# Interface mutations in a nanobody against a head-tail adaptor protein

The target was a head-tail adaptor protein from Alphaproteobacteria, possibly a single domain of it. The site consisted of strands rich in exposed hydrophobic side chains, bordered by a more polar loop. Every structure and binding effect described here was predicted by computation, and none was measured.

Target sequence: MTPPVLKHRLVLETPMSMPDGAGGQTASWAVLGILWGELMPRTGRETTGETGPLSTASYRIMVRAAPPGQSNRPAPGQRLLLGLRRFRILVVTEADTQGRYLSCLSEEEVAS

Starting nanobody sequence: EVQLLESGGGEVQPGGSLRLSCAASGFTFSKSIMSWYRQAPGKQREWVSTINKDGDTAYAESVKGRFTISRDNAKNTLYLQMSSLRAEDTAVYYCAKFPSSSGSSTAGLINAYWGQGTLVTVKP

Structure prediction before any mutation:
Amino acid sequence: MTPPVLKHRLVLETPMSMPDGAGGQTASWAVLGILWGELMPRTGRETTGETGPLSTASYRIMVRAAPPGQSNRPAPGQRLLLGLRRFRILVVTEADTQGRYLSCLSEEEVAS
Amino acid sequence: EVQLLESGGGEVQPGGSLRLSCAASGFTFSKSIMSWYRQAPGKQREWVSTINKDGDTAYAESVKGRFTISRDNAKNTLYLQMSSLRAEDTAVYYCAKFPSSSGSSTAGLINAYWGQGTLVTVKP
Repeated sequence: MTPPVLKHRLVLETPMSMPDGAGGQTASWAVLGILWGELMPRTGRETTGETGPLSTASYRIMVRAAPPGQSNRPAPGQRLLLGLRRFRILVVTEADTQGRYLSCLSEEEVAS
Repeated sequence: EVQLLESGGGEVQPGGSLRLSCAASGFTFSKSIMSWYRQAPGKQREWVSTINKDGDTAYAESVKGRFTISRDNAKNTLYLQMSSLRAEDTAVYYCAKFPSSSGSSTAGLINAYWGQGTLVTVKP
């Protein structure tokens, strides 16, 4: 495969429980670190309009594979940020047979 | 056991500078992702900045360009250099370490390890 060009600076976030200041807990997003990646839109999206992503777009986001167990290795349920753009990670697969890269199938959340 | 001890807080005039420190023990500091959070009275704790083991940094938009996170792995110490301080920066600042993850598992909610906090007050 052609090596990806990992030029975009992405912030990796994971869901986190944290004190809410009133003795309870609330859900938030914790920054785990920075990944350098390549965004590849999955264009040519839909065959019908009624089920199409009205407010989302699909991307493959290629990143260098952090070793298993490192907190900067992306996982499903986490998200990647490029500036204000937010990409929810759905699936993570190895992109190459030597395990050098991960492919993160993601959906972009539209800012309100 | 994980221990995080913040210091360096105090009172400062608007536009002033402070450097916060977080002395860490009970884990391999050089291989950890470390963060600063802050909590103003009556508000939720909010993320300020994160630094990974390779020195890559990320900042909340409200502090970008004014705050600099750094680490000294030889001293097991995390730093936050704050400059151009404003009244809205008044808060208790917390050092945070995240637990180890298995990397390949589906992410659930995690709980950070927190220090006791250090108070920063920017006078009006």

Residues were numbered sequentially along each chain, without an antibody numbering scheme. In the starting model, the nanobody's CDR3 ran along target Thr14 to Ser17, while its framework residues Tyr37, Arg45 and Trp114 gathered around target Met18. CDR1 and CDR2 met a second stretch, target Val31 to Ile34. Each mutant was made from, and compared with, the best design so far, called the incumbent.

## The CDR3 loop and the CDR2 flank

Mutant 1 combined T57E, S102T and I110H and was predicted to bind worse than the starting design. In CDR3, Ile110 had lain against target Thr14 and Met16, with backbone hydrogen bonds to Pro15 and Ser17, while Ser102 had grazed target Gly69. In CDR2, the Thr57 backbone had bonded to target Arg9. The mutant could not be placed reliably. A polar histidine may have suited the methionine surface poorly, although its effect was not isolated.

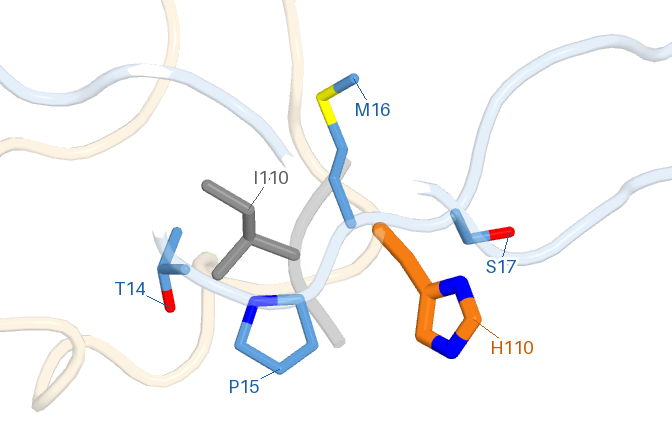
I110H laid onto the starting pose beside target Thr14 to Ser17, with the old side chain gray, the new one orange and target residues blue. Throughout, dashed lines are the polar contacts of just the one model drawn; the text follows the consensus of the predictions, so the two can differ.

G103T and T106E, both in CDR3, were together predicted to be deleterious in mutant 2. Gly103 had skimmed the target loop around Gly69 and Arg73, and Thr106 had brushed target Pro76. No dependable pose emerged, and such light contacts did not explain the result.

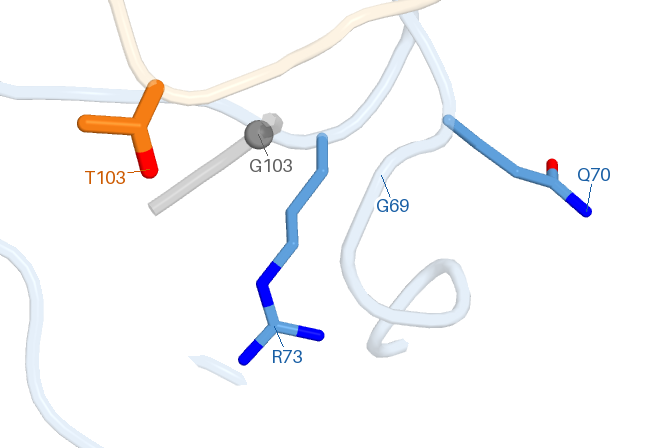
G103T laid onto the starting pose near target Gly69, Gln70 and Arg73.

With T50Y and A112F, mutant 3 was less likely to bind, by the model. Thr50 in CDR2 had rested on target Val31, and Ala112 in CDR3 had just reached target Met16. The mutant's position was uncertain, but there may have been too little room for one or both aromatic rings.

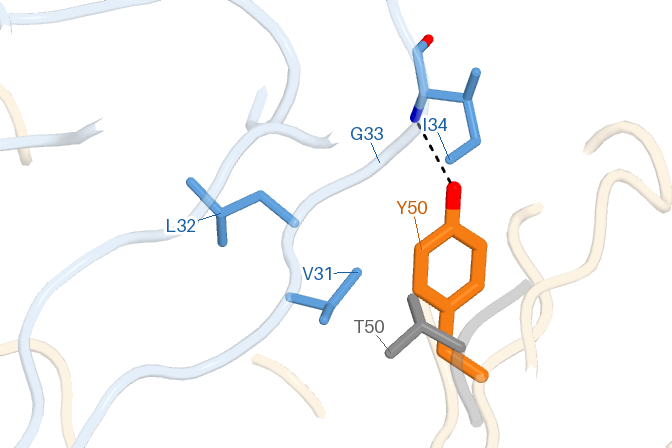
T50Y beside target Val31, Leu32, Gly33 and Ile34.

Mutant 4 carried A58M, S102W and N111K and was predicted to bind better, becoming the incumbent. In CDR2, Ala58 had reached only target Ile34, whereas the longer, flexible methionine spanned Val31, Gly33 and Ile34. In CDR3, Trp102 replaced a glancing contact with packing against target Leu32 and Ser71, although binder Ile33 lost its own contact with Ser71. Lys111 settled against target Ser17, which the asparagine had only grazed. Broader coverage of nonpolar surface plausibly helped, but no single mutation could be credited.

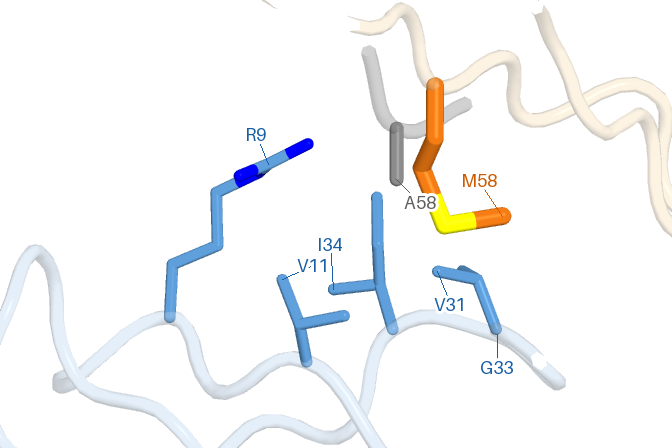
A58M among target Arg9, Val11, Val31, Gly33 and Ile34.

In mutant 5, T57E and S104G were predicted to be strongly beneficial, and both were carried forward. Thr57 had by then only lightly touched target Arg9 and Ile34, and Glu57 made no persistent contact. Neither serine nor glycine at CDR3 position 104 engaged the target steadily, so the contacts did not explain the gain. T57E had also been part of mutant 1, which showed that an unfavorable combination need not rule out each of its members.

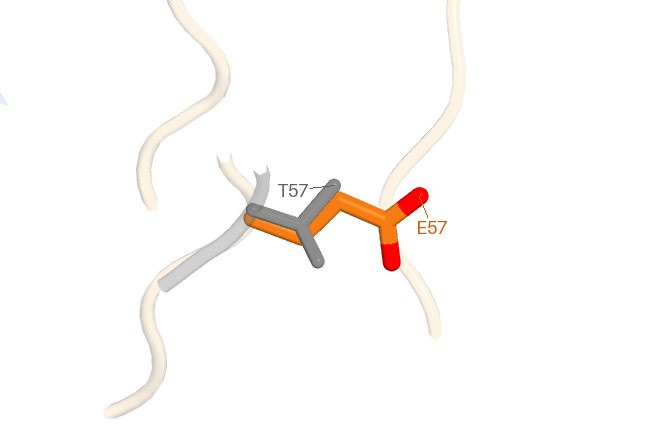
T57E, with no target residue close enough to be drawn.

## The hydrophobic surface around target Met16, Leu32 and Ile34

Mutant 6, bearing I33L and T106Y, was predicted to bind far worse. Leu33 in CDR1 kept the isoleucine's contact with target Leu32, and Tyr106 lay more fully on target Pro76 than threonine had. Elsewhere, binder Asp56, Phe98 and Trp114 lost their packing against target Ile34, Leu32 and Pro19, respectively. A local gain may thus have come at the expense of the wider fit.

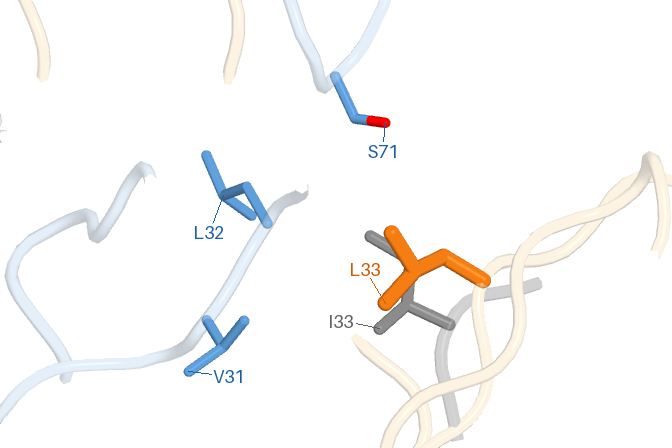
I33L beside target Val31, Leu32 and Ser71.

The pairing of W102S with I110V in mutant 7 was predicted to be deleterious. Val110 retained the isoleucine's packing and backbone bonds. Ser102, however, only brushed target Gly69, where tryptophan had covered Ser71. Binder Ser101 gained a hydrogen bond to the target Ser71 backbone, but Tyr37 parted from target Met16 and Phe98 from target Leu32. Removal of the large ring seemed the likelier cause, since the valine's contacts were unchanged.

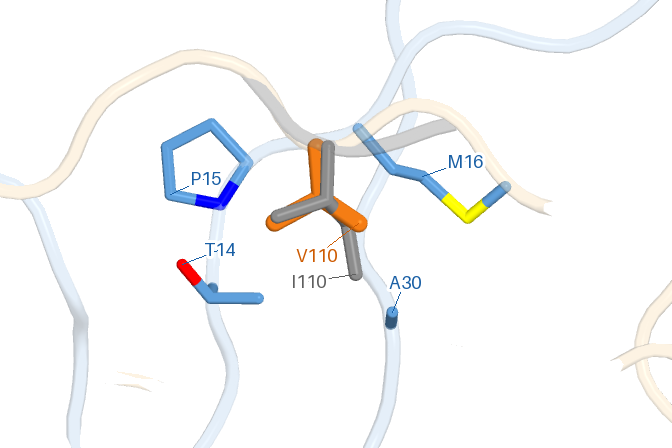
I110V near target Thr14, Pro15, Met16 and Ala30.

D56Y, M58A and I110V made mutant 8 much less likely to bind, by the model. In CDR2, Tyr56 exchanged packing on target Ile34 for contacts with Gly33 and Asn72 and a hydrogen bond to the Ile34 backbone. Ala58 reached only target Gly33, and Val110 kept its backbone bonds but left target Thr14. The pose shifted, bringing binder Trp47 onto target Ile34 and binder Glu61 into a salt bridge with target Arg9. These gains apparently did not offset the lost hydrophobic packing, which included Ile33 on target Leu32 and Tyr37 on target Met16 and Met18.

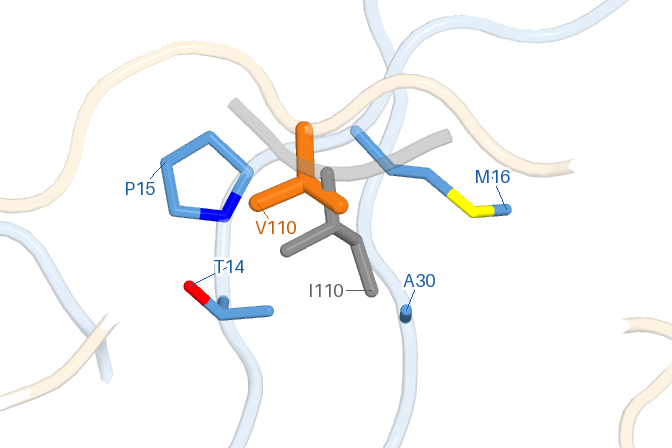
I110V with target Thr14, Pro15, Met16 and Ala30.

Mutant 9 introduced I33H, I110L and K111I, and its predicted binding was far worse. The original residues had rested on target Leu32, on Thr14 and Met16, and on Ser17, respectively. No reliable pose showed what replaced those contacts. Histidine added polarity at a hydrophobic contact, and leucine lacked the beta branching that favors an extended backbone, so either might have contributed.

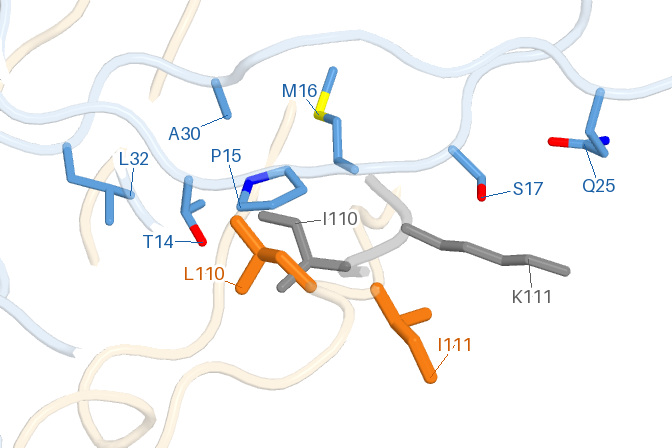
I110L and K111I near target Thr14 to Ser17 and Gln25.

For mutant 10, D56N and A112D were predicted to be strongly deleterious. Asp56 had leaned on target Ile34, and Ala112 had sat at the edge of target Met16. The complex could not be modelled with confidence. Placing a charge beside the methionine was one possible cost, inseparable here from the change at position 56.

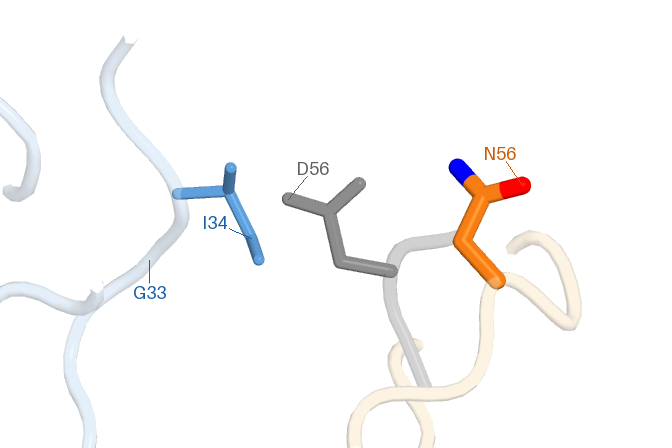
D56N beside target Gly33 and Ile34.

Mutant 11 combined F98I and I110V in CDR3 and was predicted to bind better, so it replaced the incumbent. Phe98 had touched target Met16, Ala30 and Leu32, whereas Ile98 touched only Ala30. Val110 preserved the isoleucine's contacts. In this new incumbent, CDR2 residues Asn52 and Asp56 formed hydrogen bonds to the target backbone at Leu32 and Ile34, respectively. The smaller hydrophobic side chains may have let the surfaces seat better, although their own contacts did not account for the improvement.

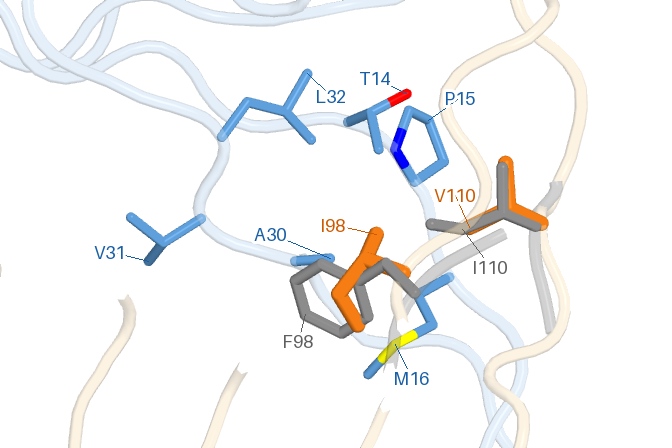
I110V and F98I facing target Thr14 to Met16 and Ala30 to Leu32.

## The target's exposed backbone and the adjoining loop

D54N and D56W, the CDR2 mutations of mutant 12, gave far worse predicted binding. Asn54 lost the aspartate's faint contact with target Asn72. Trp56 still lay against target Ile34 but no longer bonded to its backbone, and the bond from Asn52 to target Leu32 also disappeared. Bulk appeared to be a poor substitute for these short polar links.

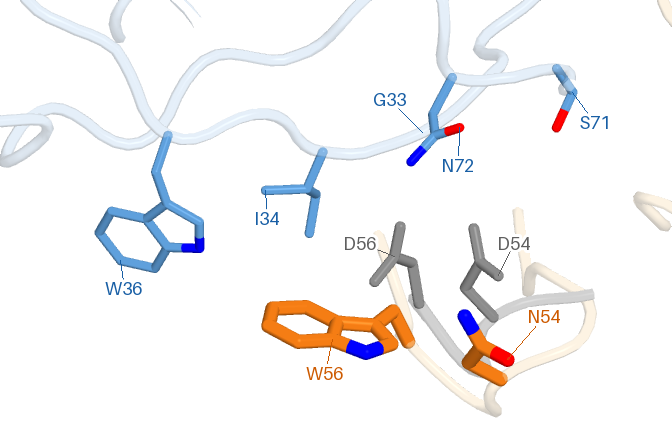
D56W and D54N near target Gly33, Ile34, Trp36, Ser71 and Asn72.

By the model, mutant 13, with I33N and T106D, was much less likely to bind. Ile33 had packed against target Leu32 and Ser71, while Asn33 offered only a hydrogen bond to Ser71. Asp106 lost the light contact with target Pro76, and both Asn52 and Asp56 lost their bonds to the target backbone. A nonpolar residue at position 33 may have helped keep the adjacent CDR2 in place.

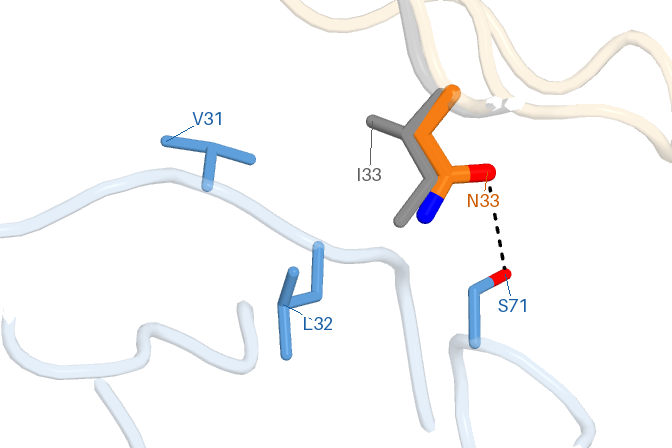
I33N beside target Val31, Leu32 and Ser71.

Mutant 14 contained M58Y and A107N, a pair predicted to be strongly deleterious. Tyr58 kept the methionine's contacts and added target Val11, while framework Arg45 and Trp114 gained packing on target Pro19 and Met16. However, Asn107 in CDR3 lost the backbone hydrogen bond that alanine had made with target Pro76, and the Asn52 and Asp56 bonds vanished too. The added packing seemingly could not compensate.

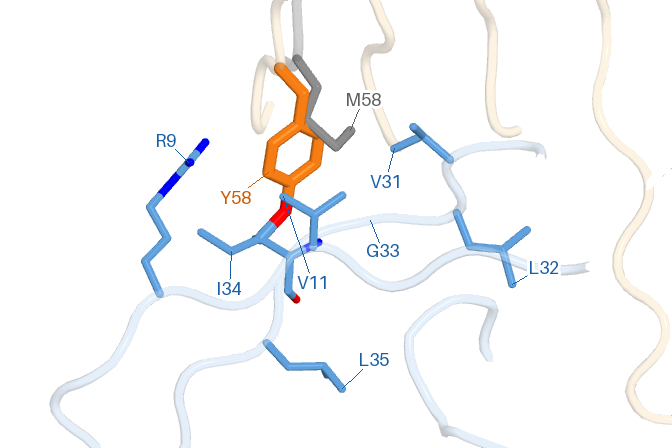
M58Y near target Arg9, Val11 and Val31 to Leu35.

With D56E, L109F and V110A, mutant 15 was predicted to bind far worse. Phe109 kept the leucine's contacts with target Pro15 to Ser17 and added Ala27. Ala110 only skimmed that strand and lost its backbone bonds, suggesting that side-chain packing had supported them. Glu56, one methylene longer than aspartate, touched target Ile34 without bonding to it, and the Asn52 bond was lost as well. New packing of Ala112 on target Met16 apparently did little to compensate.

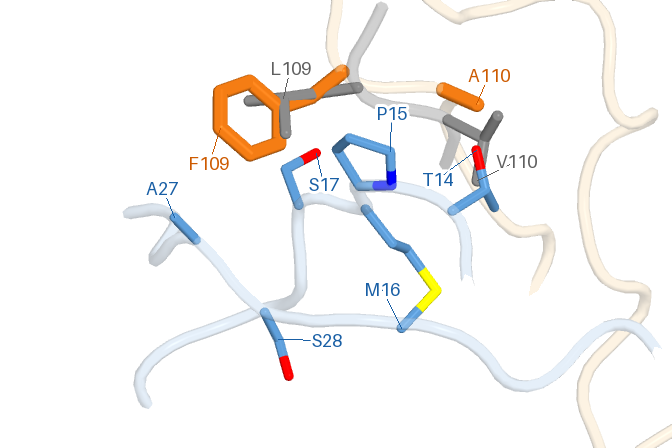
L109F and V110A along target Thr14 to Ser17, Ala27 and Ser28.

N52F, M58W and S105W left mutant 16 far less likely to bind, by the model. Asn52 had bonded to the target Leu32 backbone, Met58 had covered the strand beside it, and Ser105 in CDR3 had grazed target Ala75 and Pro76. No trustworthy pose was obtained. A phenylalanine side chain could not supply that hydrogen bond, and the large rings may have crowded the interface.

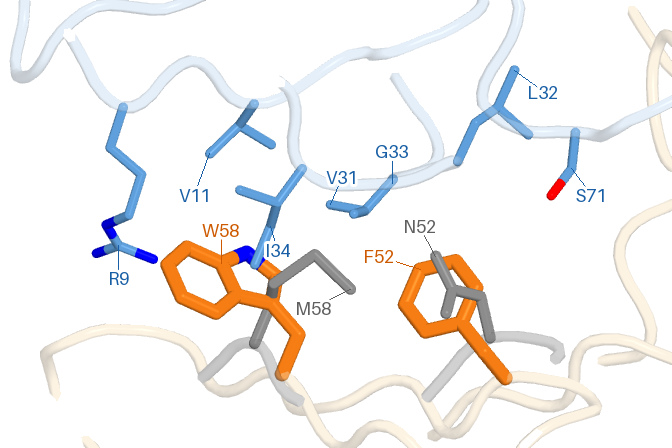
M58W and N52F near target Arg9, Val11, Val31 to Ile34 and Ser71.

In mutant 17, I33V, G103E and T106Q were predicted to be about neutral, and the incumbent was retained. Val33 kept the contact with target Leu32 but not Ser71. Position 103 had no steady contact before or after, and Gln106 gave up only a marginal one with target Pro76. A smaller beta-branched residue at 33 thus seemed tolerable, as did polar side chains at these peripheral positions in this background.

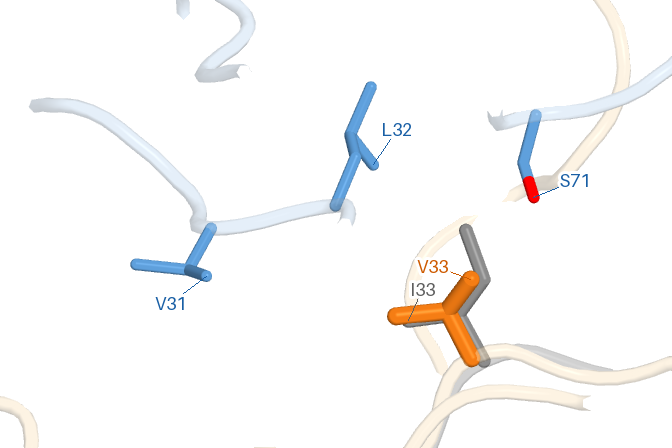
I33V beside target Val31, Leu32 and Ser71.

## The interface as a whole

The best design was mutant 11, which had accumulated T57E, A58M, F98I, S102W, S104G, I110V and N111K. It was predicted to bind far better than the starting nanobody, with moderate confidence in the modelled interface.

Final nanobody sequence: EVQLLESGGGEVQPGGSLRLSCAASGFTFSKSIMSWYRQAPGKQREWVSTINKDGDEMYAESVKGRFTISRDNAKNTLYLQMSSLRAEDTAVYYCAKIPSSWGGSTAGLVKAYWGQGTLVTVKP

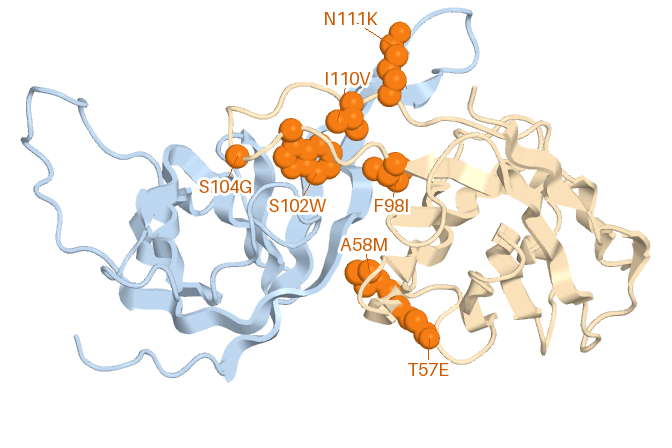
The final complex, with the target pale blue, the nanobody pale orange and side chains that differ from the start as orange spheres.

The predictions favored a binder that covered the target's hydrophobic strands with moderately sized side chains while hydrogen bonding to their backbone. Because mutations always came in groups, preferences at single positions remained inferences. In CDR3, these were valine or isoleucine at 110 against target Met16, with backbone bonds to Pro15 and Ser17, supported by Leu109 and Lys111. Binder Ile98 covered target Ala30, and Ala107 bonded to target Pro76. In CDR2, the favored arrangement was short, polar Asn52 and Asp56 on the target backbone, with flexible Met58 across target Val31, Gly33 and Ile34. CDR1 position 33 suited isoleucine or valine against target Leu32. Binder Tyr37, Arg45, Trp47, Thr50 and Trp114 completed the packing, while Glu57 and Gly104 were favored as a pair despite making no steady contact.

The predictions disfavored combinations that replaced Asp56, put aromatic rings at 50, 52 or 58, made position 33 polar, moved 110 away from a beta-branched hydrophobic residue, or added bulk or charge at 112. Extra contacts were not favored when they came with the loss of existing packing or of hydrogen bonds to the target backbone.